# Recognition of a response regulator receiver by a designed minibinder

The target was a response regulator receiver from Nitrococcus mobilis. Its binding site combined a strand, available for backbone pairing, with neighbouring helices and loops bearing nonpolar side chains.

Target sequence: MAAAMILLIMRKPGNIRVMQHALDHLGHSSKGISTEAELQAALAEPISPRLGVVDVTDFSTDVWSMCTRLQNHNIPFIVLSAPQTLNLDNHSLAYGATSVLRKPIAKSALLQLIHGLAA

Starting binder, 85 residues: SPSNPLVAIKFLLRSNGGEKIIVITGPKLPPEKLIEMFEIVIKFLKNQIKKAEKEDPEDAKFYKKQLKKVIKQMKEFIKKEKEKQ

The predicted pose of the binder on its target:
Amino acid sequence: MAAAMILLIMRKPGNIRVMQHALDHLGHSSKGISTEAELQAALAEPISPRLGVVDVTDFSTDVWSMCTRLQNHNIPFIVLSAPQTLNLDNHSLAYGATSVLRKPIAKSALLQLIHGLAA
Amino acid sequence: SPSNPLVAIKFLLRSNGGEKIIVITGPKLPPEKLIEMFEIVIKFLKNQIKKAEKEDPEDAKFYKKQLKKVIKQMKEFIKKEKEKQ
Repeated sequence: MAAAMILLIMRKPGNIRVMQHALDHLGHSSKGISTEAELQAALAEPISPRLGVVDVTDFSTDVWSMCTRLQNHNIPFIVLSAPQTLNLDNHSLAYGATSVLRKPIAKSALLQLIHGLAA
Repeated sequence: SPSNPLVAIKFLLRSNGGEKIIVITGPKLPPEKLIEMFEIVIKFLKNQIKKAEKEDPEDAKFYKKQLKKVIKQMKEFIKKEKEKQ
């Protein structure tokens, strides 16, 4: 099975490292992306990413333009955000101070979803 | 600024850090691929329900609600695709 390339669009380097380690154990390659310049460089590479994982934590409005780049490259992506800070029902993303409940996402559930979407 | 991300599939994942919205983009993918992604999400939610049924009935109830929402979204998508034909 060919490894799927997954873009990890996240501001926190620790979260990138944890996710890359977990995805590597599942046989997926990944690239950590914290800026639009890094995203543009990754999208210029010959291997087309199969999935983007976007954690909006600590991004400003620049995360929205990064999502638009993924859309324009026909790359499906998932967005991780607290529900009260993300208004998708009005076809908009609200990027303000993120109120994160004090329970981390269960690592195995998120990884199972990513594994299924990337295959 | 962009008006929205294009939403194909929306549901909530429960975690110790709270609930997260999962959004998968839609309009630039073929309809067959989007239906496949709906089916992957439905299978995932069914697995979460199965894992939770004995040990965390509230979590199982939460994911049953999400499963109903995703099935409704898939039905609406299929209906809209048939109206284009």

All structures and binding effects described here were computed, and none was measured in an experiment. Each variant was built on and compared with the working design, the best one up to that point.

1. I21H with K28G was predicted to be harmful. Ile21, on the binder's second strand, had paired its backbone with target Ser81 and rested against Pro83 and Leu86; histidine kept none of this. Glycine gave up the loop lysine's contacts with target Gln71 and Asn72, so either loss could have mattered.

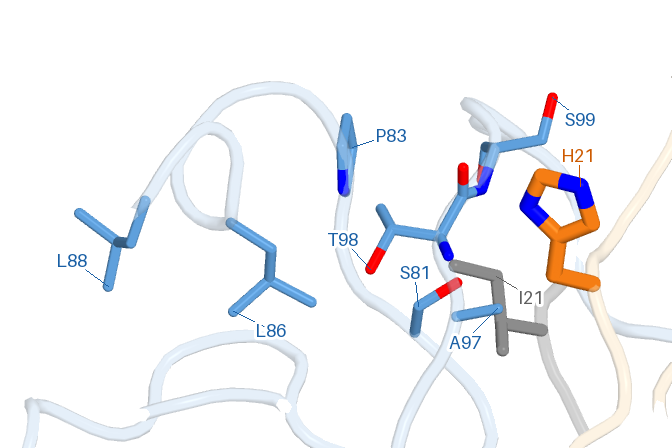
I21H near target Ser81, Pro83 and Leu86, with the old side chain gray, the new one orange and target residues blue. Throughout, dashed lines are the polar contacts of just the one model drawn; the text follows the consensus of the predictions, so the two can differ.

2. N4M, F11M, I24W and F44E made predicted affinity much lower, and no reliable pose emerged. Binder Ile24 had lain against target Ile78 and Leu117, and Phe44, on the binder's first helix, against target Ala109, Gln112 and Leu113. Tryptophan may have crowded the first patch, while glutamate probably suited the largely nonpolar second one poorly.

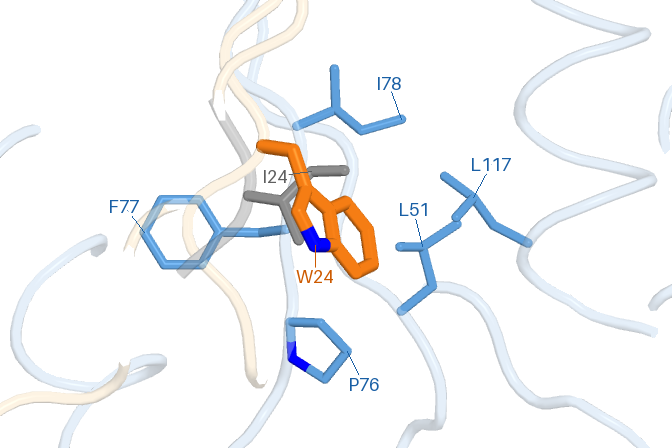
I24W among target Phe77, Ile78 and Leu117.

3. The variant with P2L, S15M, N16G and I21H was predicted to bind worse. Its placement was uncertain. Of the replaced residues, only Ile21 had made substantial contact, which made histidine a plausible but unproven cause.

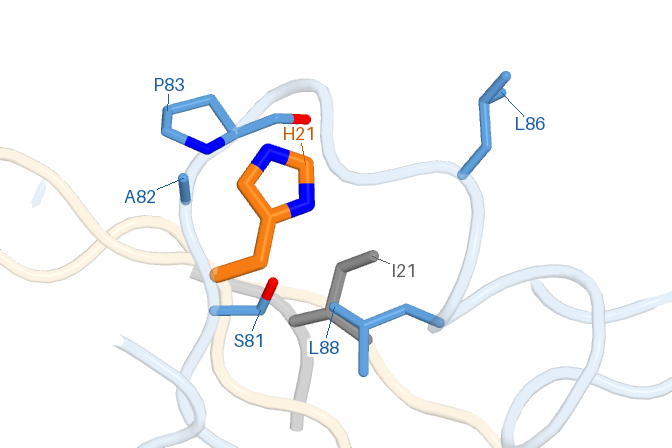
I21H beside target Ser81, Pro83 and Leu86.

4. K20H, I21T, I22V and F44Y were together inferior by the score. Binder Thr21 kept the backbone bond to target Ser81 without covering Pro83 and Leu86, and the shorter valine withdrew from target Ile78 and Leu113. The tyrosine's new hydrogen bond to the target Ala109 backbone apparently could not offset the lost packing.

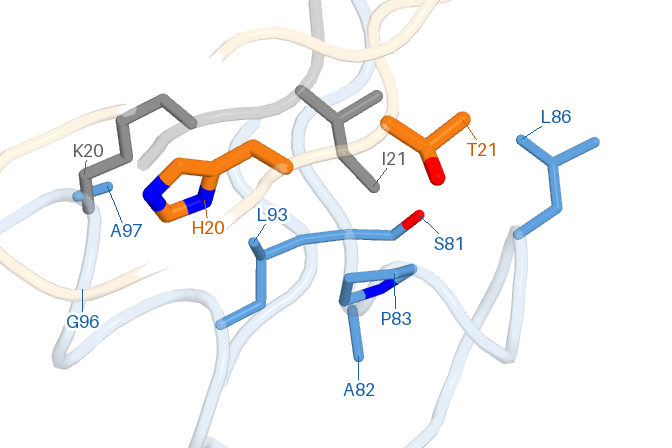
I21T and K20H with target Ser81, Pro83 and Ala97.

5. N4L, P5I, L13Y and I22W were predicted to destabilize the complex. Binder Leu13 had touched target Leu110, and binder Ile22 had met target Ile78 and Leu113. Aromatic rings may have been too bulky there, though no dependable pose was available to show it.

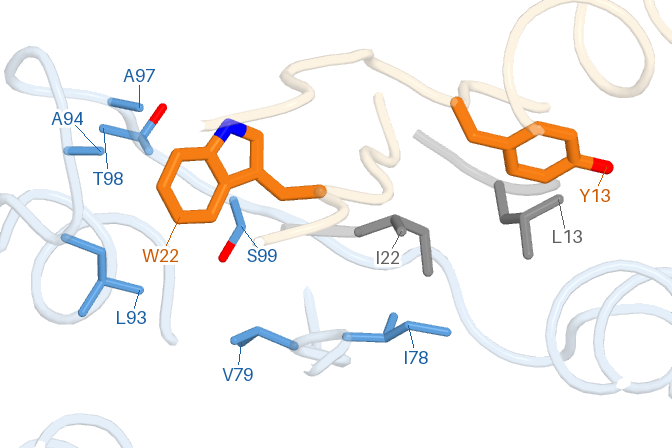
I22W and L13Y with target Ile78, Val79 and Ala97.

6. K20N with F44V was predicted to be harmless but brought no gain, and was not kept. Asparagine lost the lysine's contact with target Ile105. In a shifted pose, valine still reached target Ala109, Gln112 and Leu113, suggesting that this patch did not require a ring.

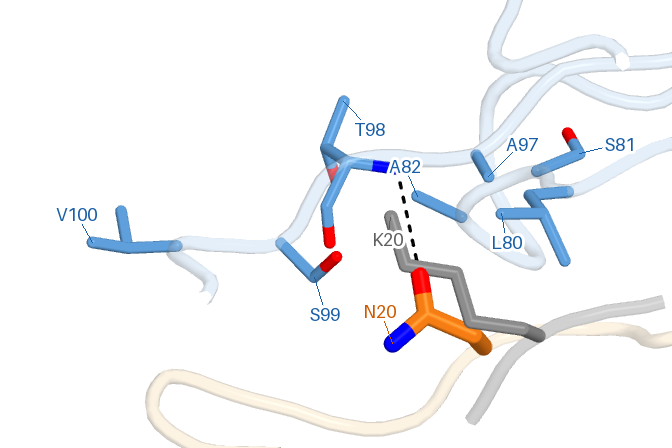
K20N near target Ser81, Ala82, Thr98 and Ser99.

7. With N4L, S15D, L29I and F44E, the binder was predicted to bind far worse and could not be placed reliably. Only Phe44 among these residues had been well packed. The cost of burying a carboxylate there was a likely explanation, although F44E was not tried alone.

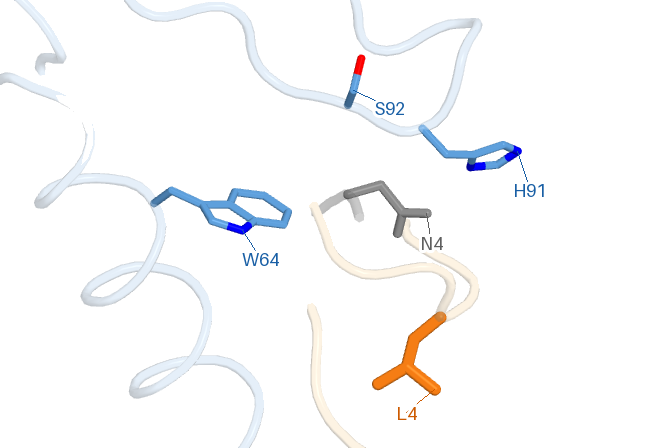
N4L, laid onto the earlier design's pose, near target Trp64, His91 and Ser92.

8. Predicted affinity was lower after L13F, N16Y and I21F. The pose was unresolved, but rings had replaced the aliphatic side chains that met target Leu110, Pro83 and Leu86. Shape may therefore have mattered as well as hydrophobicity.

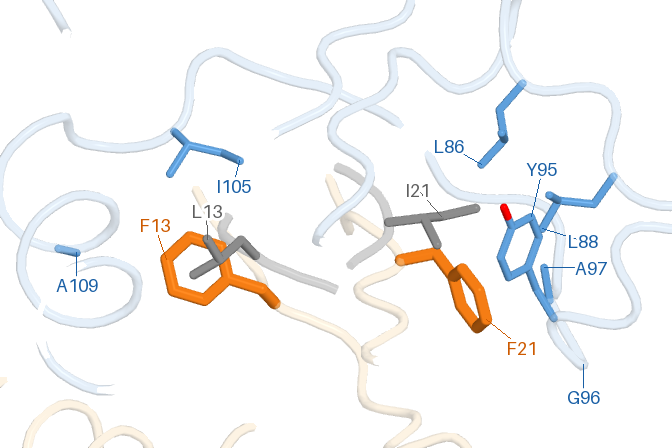
I21F and L13F with target Leu86, Leu88, Ile105 and Ala109.

9. L6I and V7M were jointly predicted to be harmful. In the binder's opening loop, isoleucine retained contact with target Gln71, whereas methionine lost target Leu88. The binder also moved, breaking the salt bridge from its Lys10 to target Asp89.

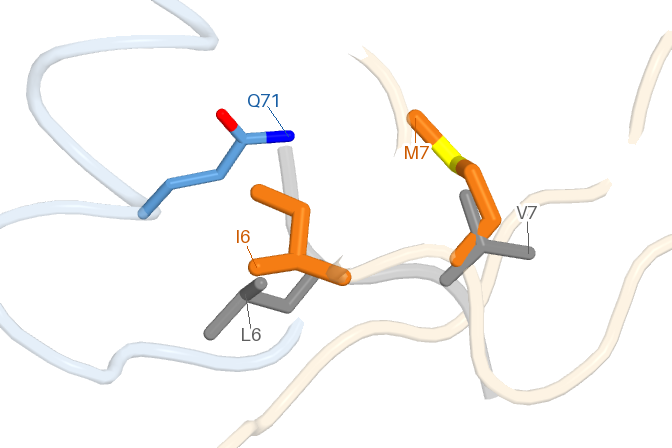
L6I and V7M near target Gln71, with the old binder laid onto the new pose.

10. The combination of K10R, K28G and Q48W was inferior by the score. Arginine preserved the charge but not the bridge to target Asp89, and glycine again lost target Gln71 and Asn72. Tryptophan found target Ile105 and Ala109, but binder positions 48 and 51 stopped hydrogen bonding to target Gln112, seemingly a poor exchange.

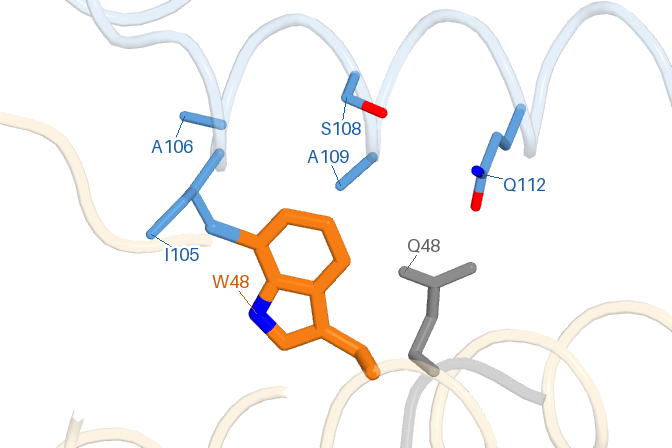
Q48W beside target Ile105, Ala109 and Gln112.

11. N16G, E19L and K28N were predicted to be helpful, and all entered the working design. Binder Glu19 had only grazed target Pro83, whereas leucine settled against its nonpolar ring. That plausibly outweighed the weaker contacts of binder Asn28, although the changes were not separated.

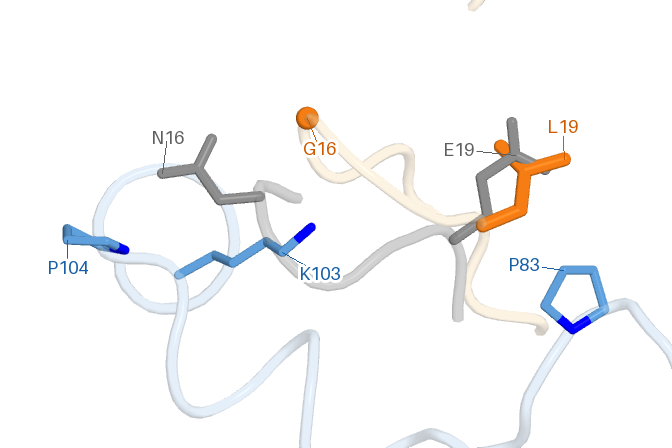
E19L and N16G with target Pro83, Lys103 and Pro104.

12. S15E with T25V left predicted affinity about the same and was not adopted. Unlike serine, glutamate hydrogen bonded to the backbone of target Ala109 and Leu110, while valine preserved threonine's pairing with target Phe77. Binder Lys20 lost contact with target Ser81, but the contacts did not clearly explain the lack of gain.

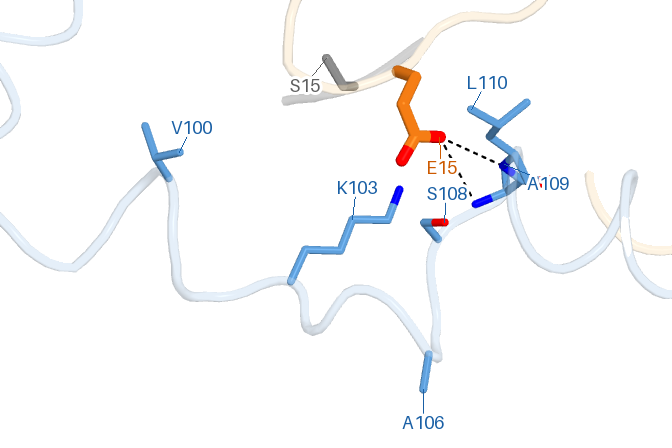
S15E near target Ser108, Ala109 and Leu110.

13. F11A, L13N, V23A and I40A were predicted to destabilize the complex greatly. Binder positions 11 and 13, on the first strand, left target Leu113 and Leu110. The second strand slipped, pairing its residue 23 with target Phe77 instead of Val79. The larger nonpolar side chains had probably helped hold the strands in register.

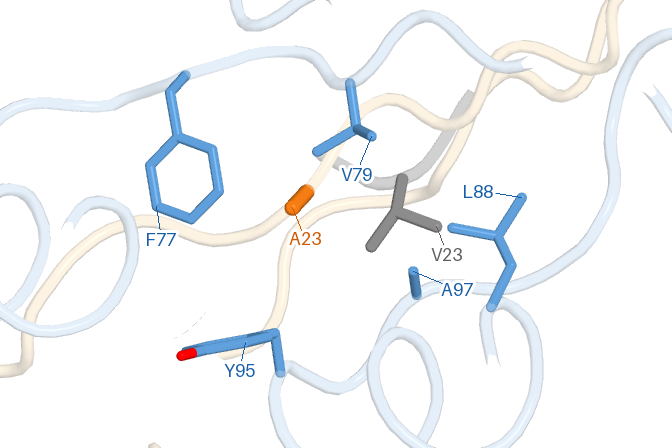
V23A with target Phe77, Val79 and Leu88.

14. S15E with K33R was predicted to bind better, and both changes were carried forward. Glutamate again engaged the backbone of target Ala109 and Leu110 and now also hydrogen bonded to Ser108. A carboxylate suits such a helix start, where backbone amides lack partners. Binder Arg33 approached the like-charged target Arg50, which offered no obvious benefit, so an accompanying shift in pose may have contributed.

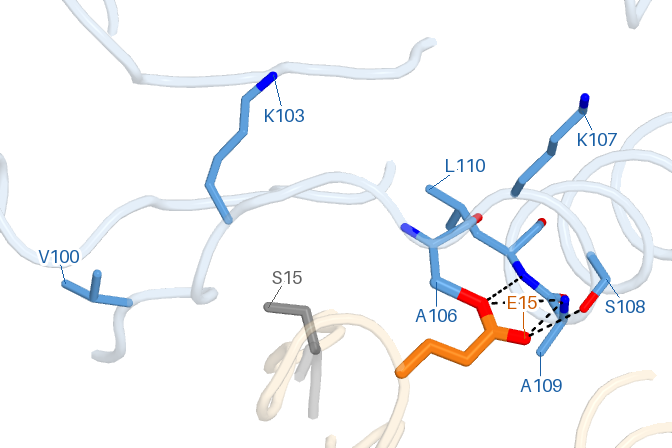
S15E with target Lys107, Ser108, Ala109 and Leu110.

15. N4W with F11L was far inferior by the score. Binder position 4 made no lasting contact before or after, which pointed toward F11L. Leucine lost the ring's contact with target Leu113, and as the binder shifted, its Glu15 and Lys51 lost hydrogen bonds to target Ala109 and Gln112, respectively.

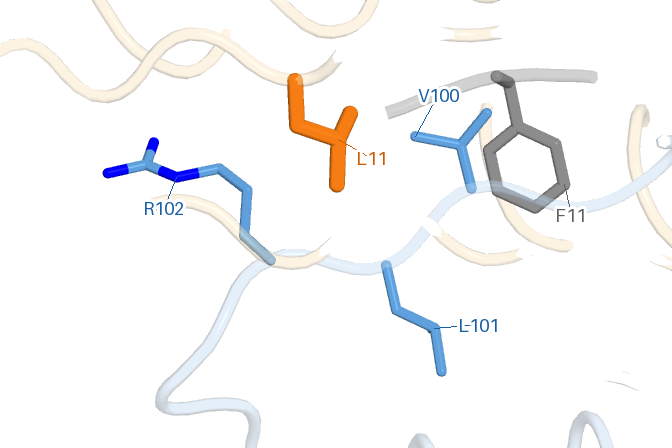
F11L near target Val100, Leu101 and Arg102, with the old binder laid onto the new pose.

16. T25S, V41Y, N47H and Q48Y were predicted to be very harmful. With no trustworthy pose, the cause remained open. The tyrosines may have disrupted the bond from binder Gln48 to target Gln112, or crowded binder position 41 near target Leu113 and Leu117.

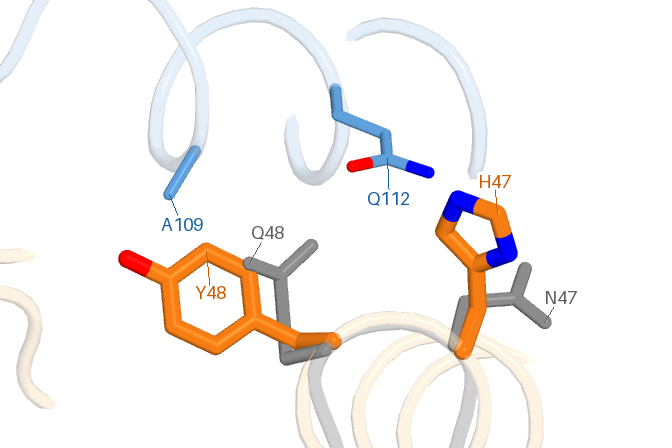
Q48Y and N47H, laid onto the earlier design's pose, beside target Ala109 and Gln112.

17. L13R and E36D gave lower predicted affinity. Binder position 36 stayed clear of the target, whereas arginine abandoned leucine's place on target Leu110 and binder Phe11 came off target Leu113. A charged side chain probably fitted this nonpolar patch badly.

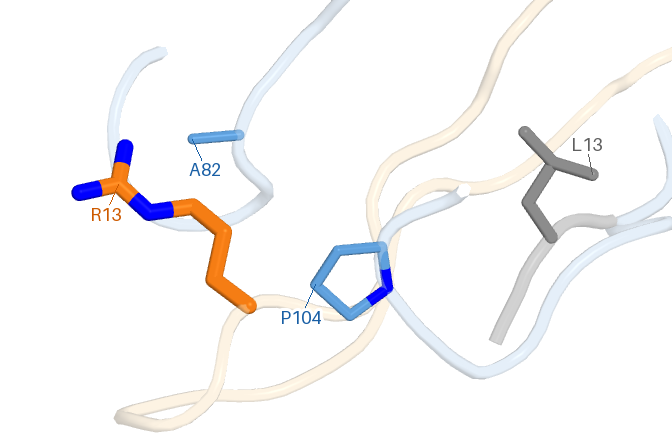
L13R near target Ala82 and Pro104, with the old binder laid onto the new pose.

18. K20L, V23E, T25V and E76K were predicted to stabilize the complex greatly, and all were kept. In the working design, binder residues 22 and 24 had come to pair with target Val79 and Phe77. Now binder residues 21, 23 and 25 paired with target Ser81, Val79 and Phe77, a register seen earlier, and binder Leu19 and Ile21 regained target Pro83. This longer pairing probably helped, but no single change could be credited: binder Leu20 only brushed the target, Glu23 bonded through its backbone, and Lys76 made no steady contact.

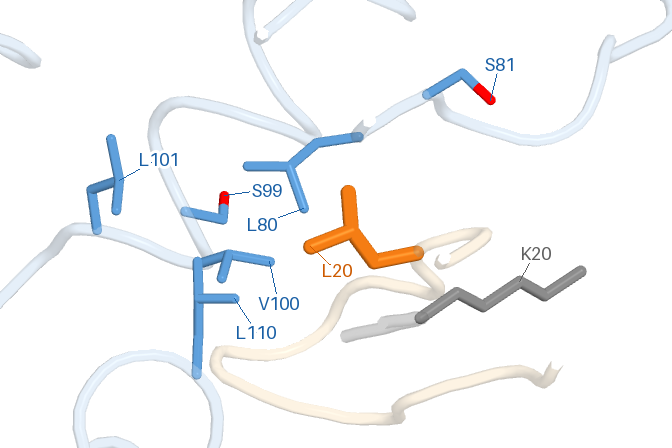
K20L among target Ser81, Val100 and Leu110.

This last variant was the best overall, predicted to bind far better than the start and with a confidently modelled interface. It carried S15E, N16G, E19L, K20L, V23E, T25V, K28N, K33R and E76K.

Final sequence: SPSNPLVAIKFLLREGGGLLIIEIVGPNLPPERLIEMFEIVIKFLKNQIKKAEKEDPEDAKFYKKQLKKVIKQMKKFIKKEKEKQ

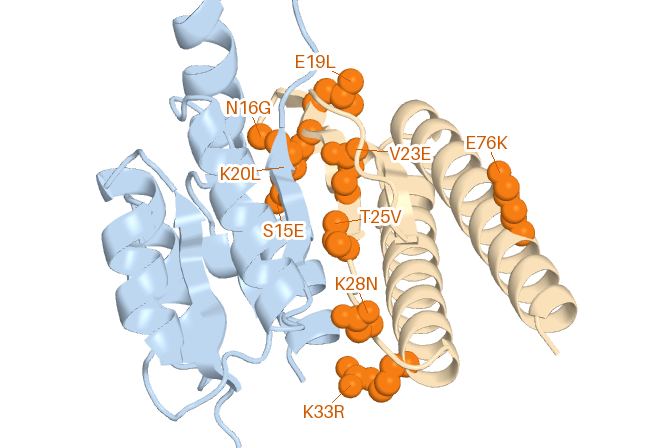
The final complex, with the target pale blue, the binder pale orange and side chains that differ from the start as orange spheres.

The predictions favored a binder strand paired through positions 21, 23 and 25 with target Ser81, Val79 and Phe77. Aliphatic side chains supported it, with binder Leu19 and Ile21 on target Pro83, and binder Ile24 on target Ile78 and Leu117. Against the target helix spanning Ala109 to Leu117, they favored phenylalanine at binder position 11, leucine at 13, isoleucine at 40 and a nonpolar residue at 44, where valine appeared tolerable. Polar contacts completed the site, with binder Glu15 at the start of that helix and binder Gln48 and Lys51 on target Gln112.

The predictions disfavored variants with a smaller residue at binder position 11, polar or aromatic replacements at 13 or 21, tryptophan at 22 or 24, glutamate at 44, or an aromatic residue at 48. Because every variant combined changes, these preferences for individual positions remained inferences.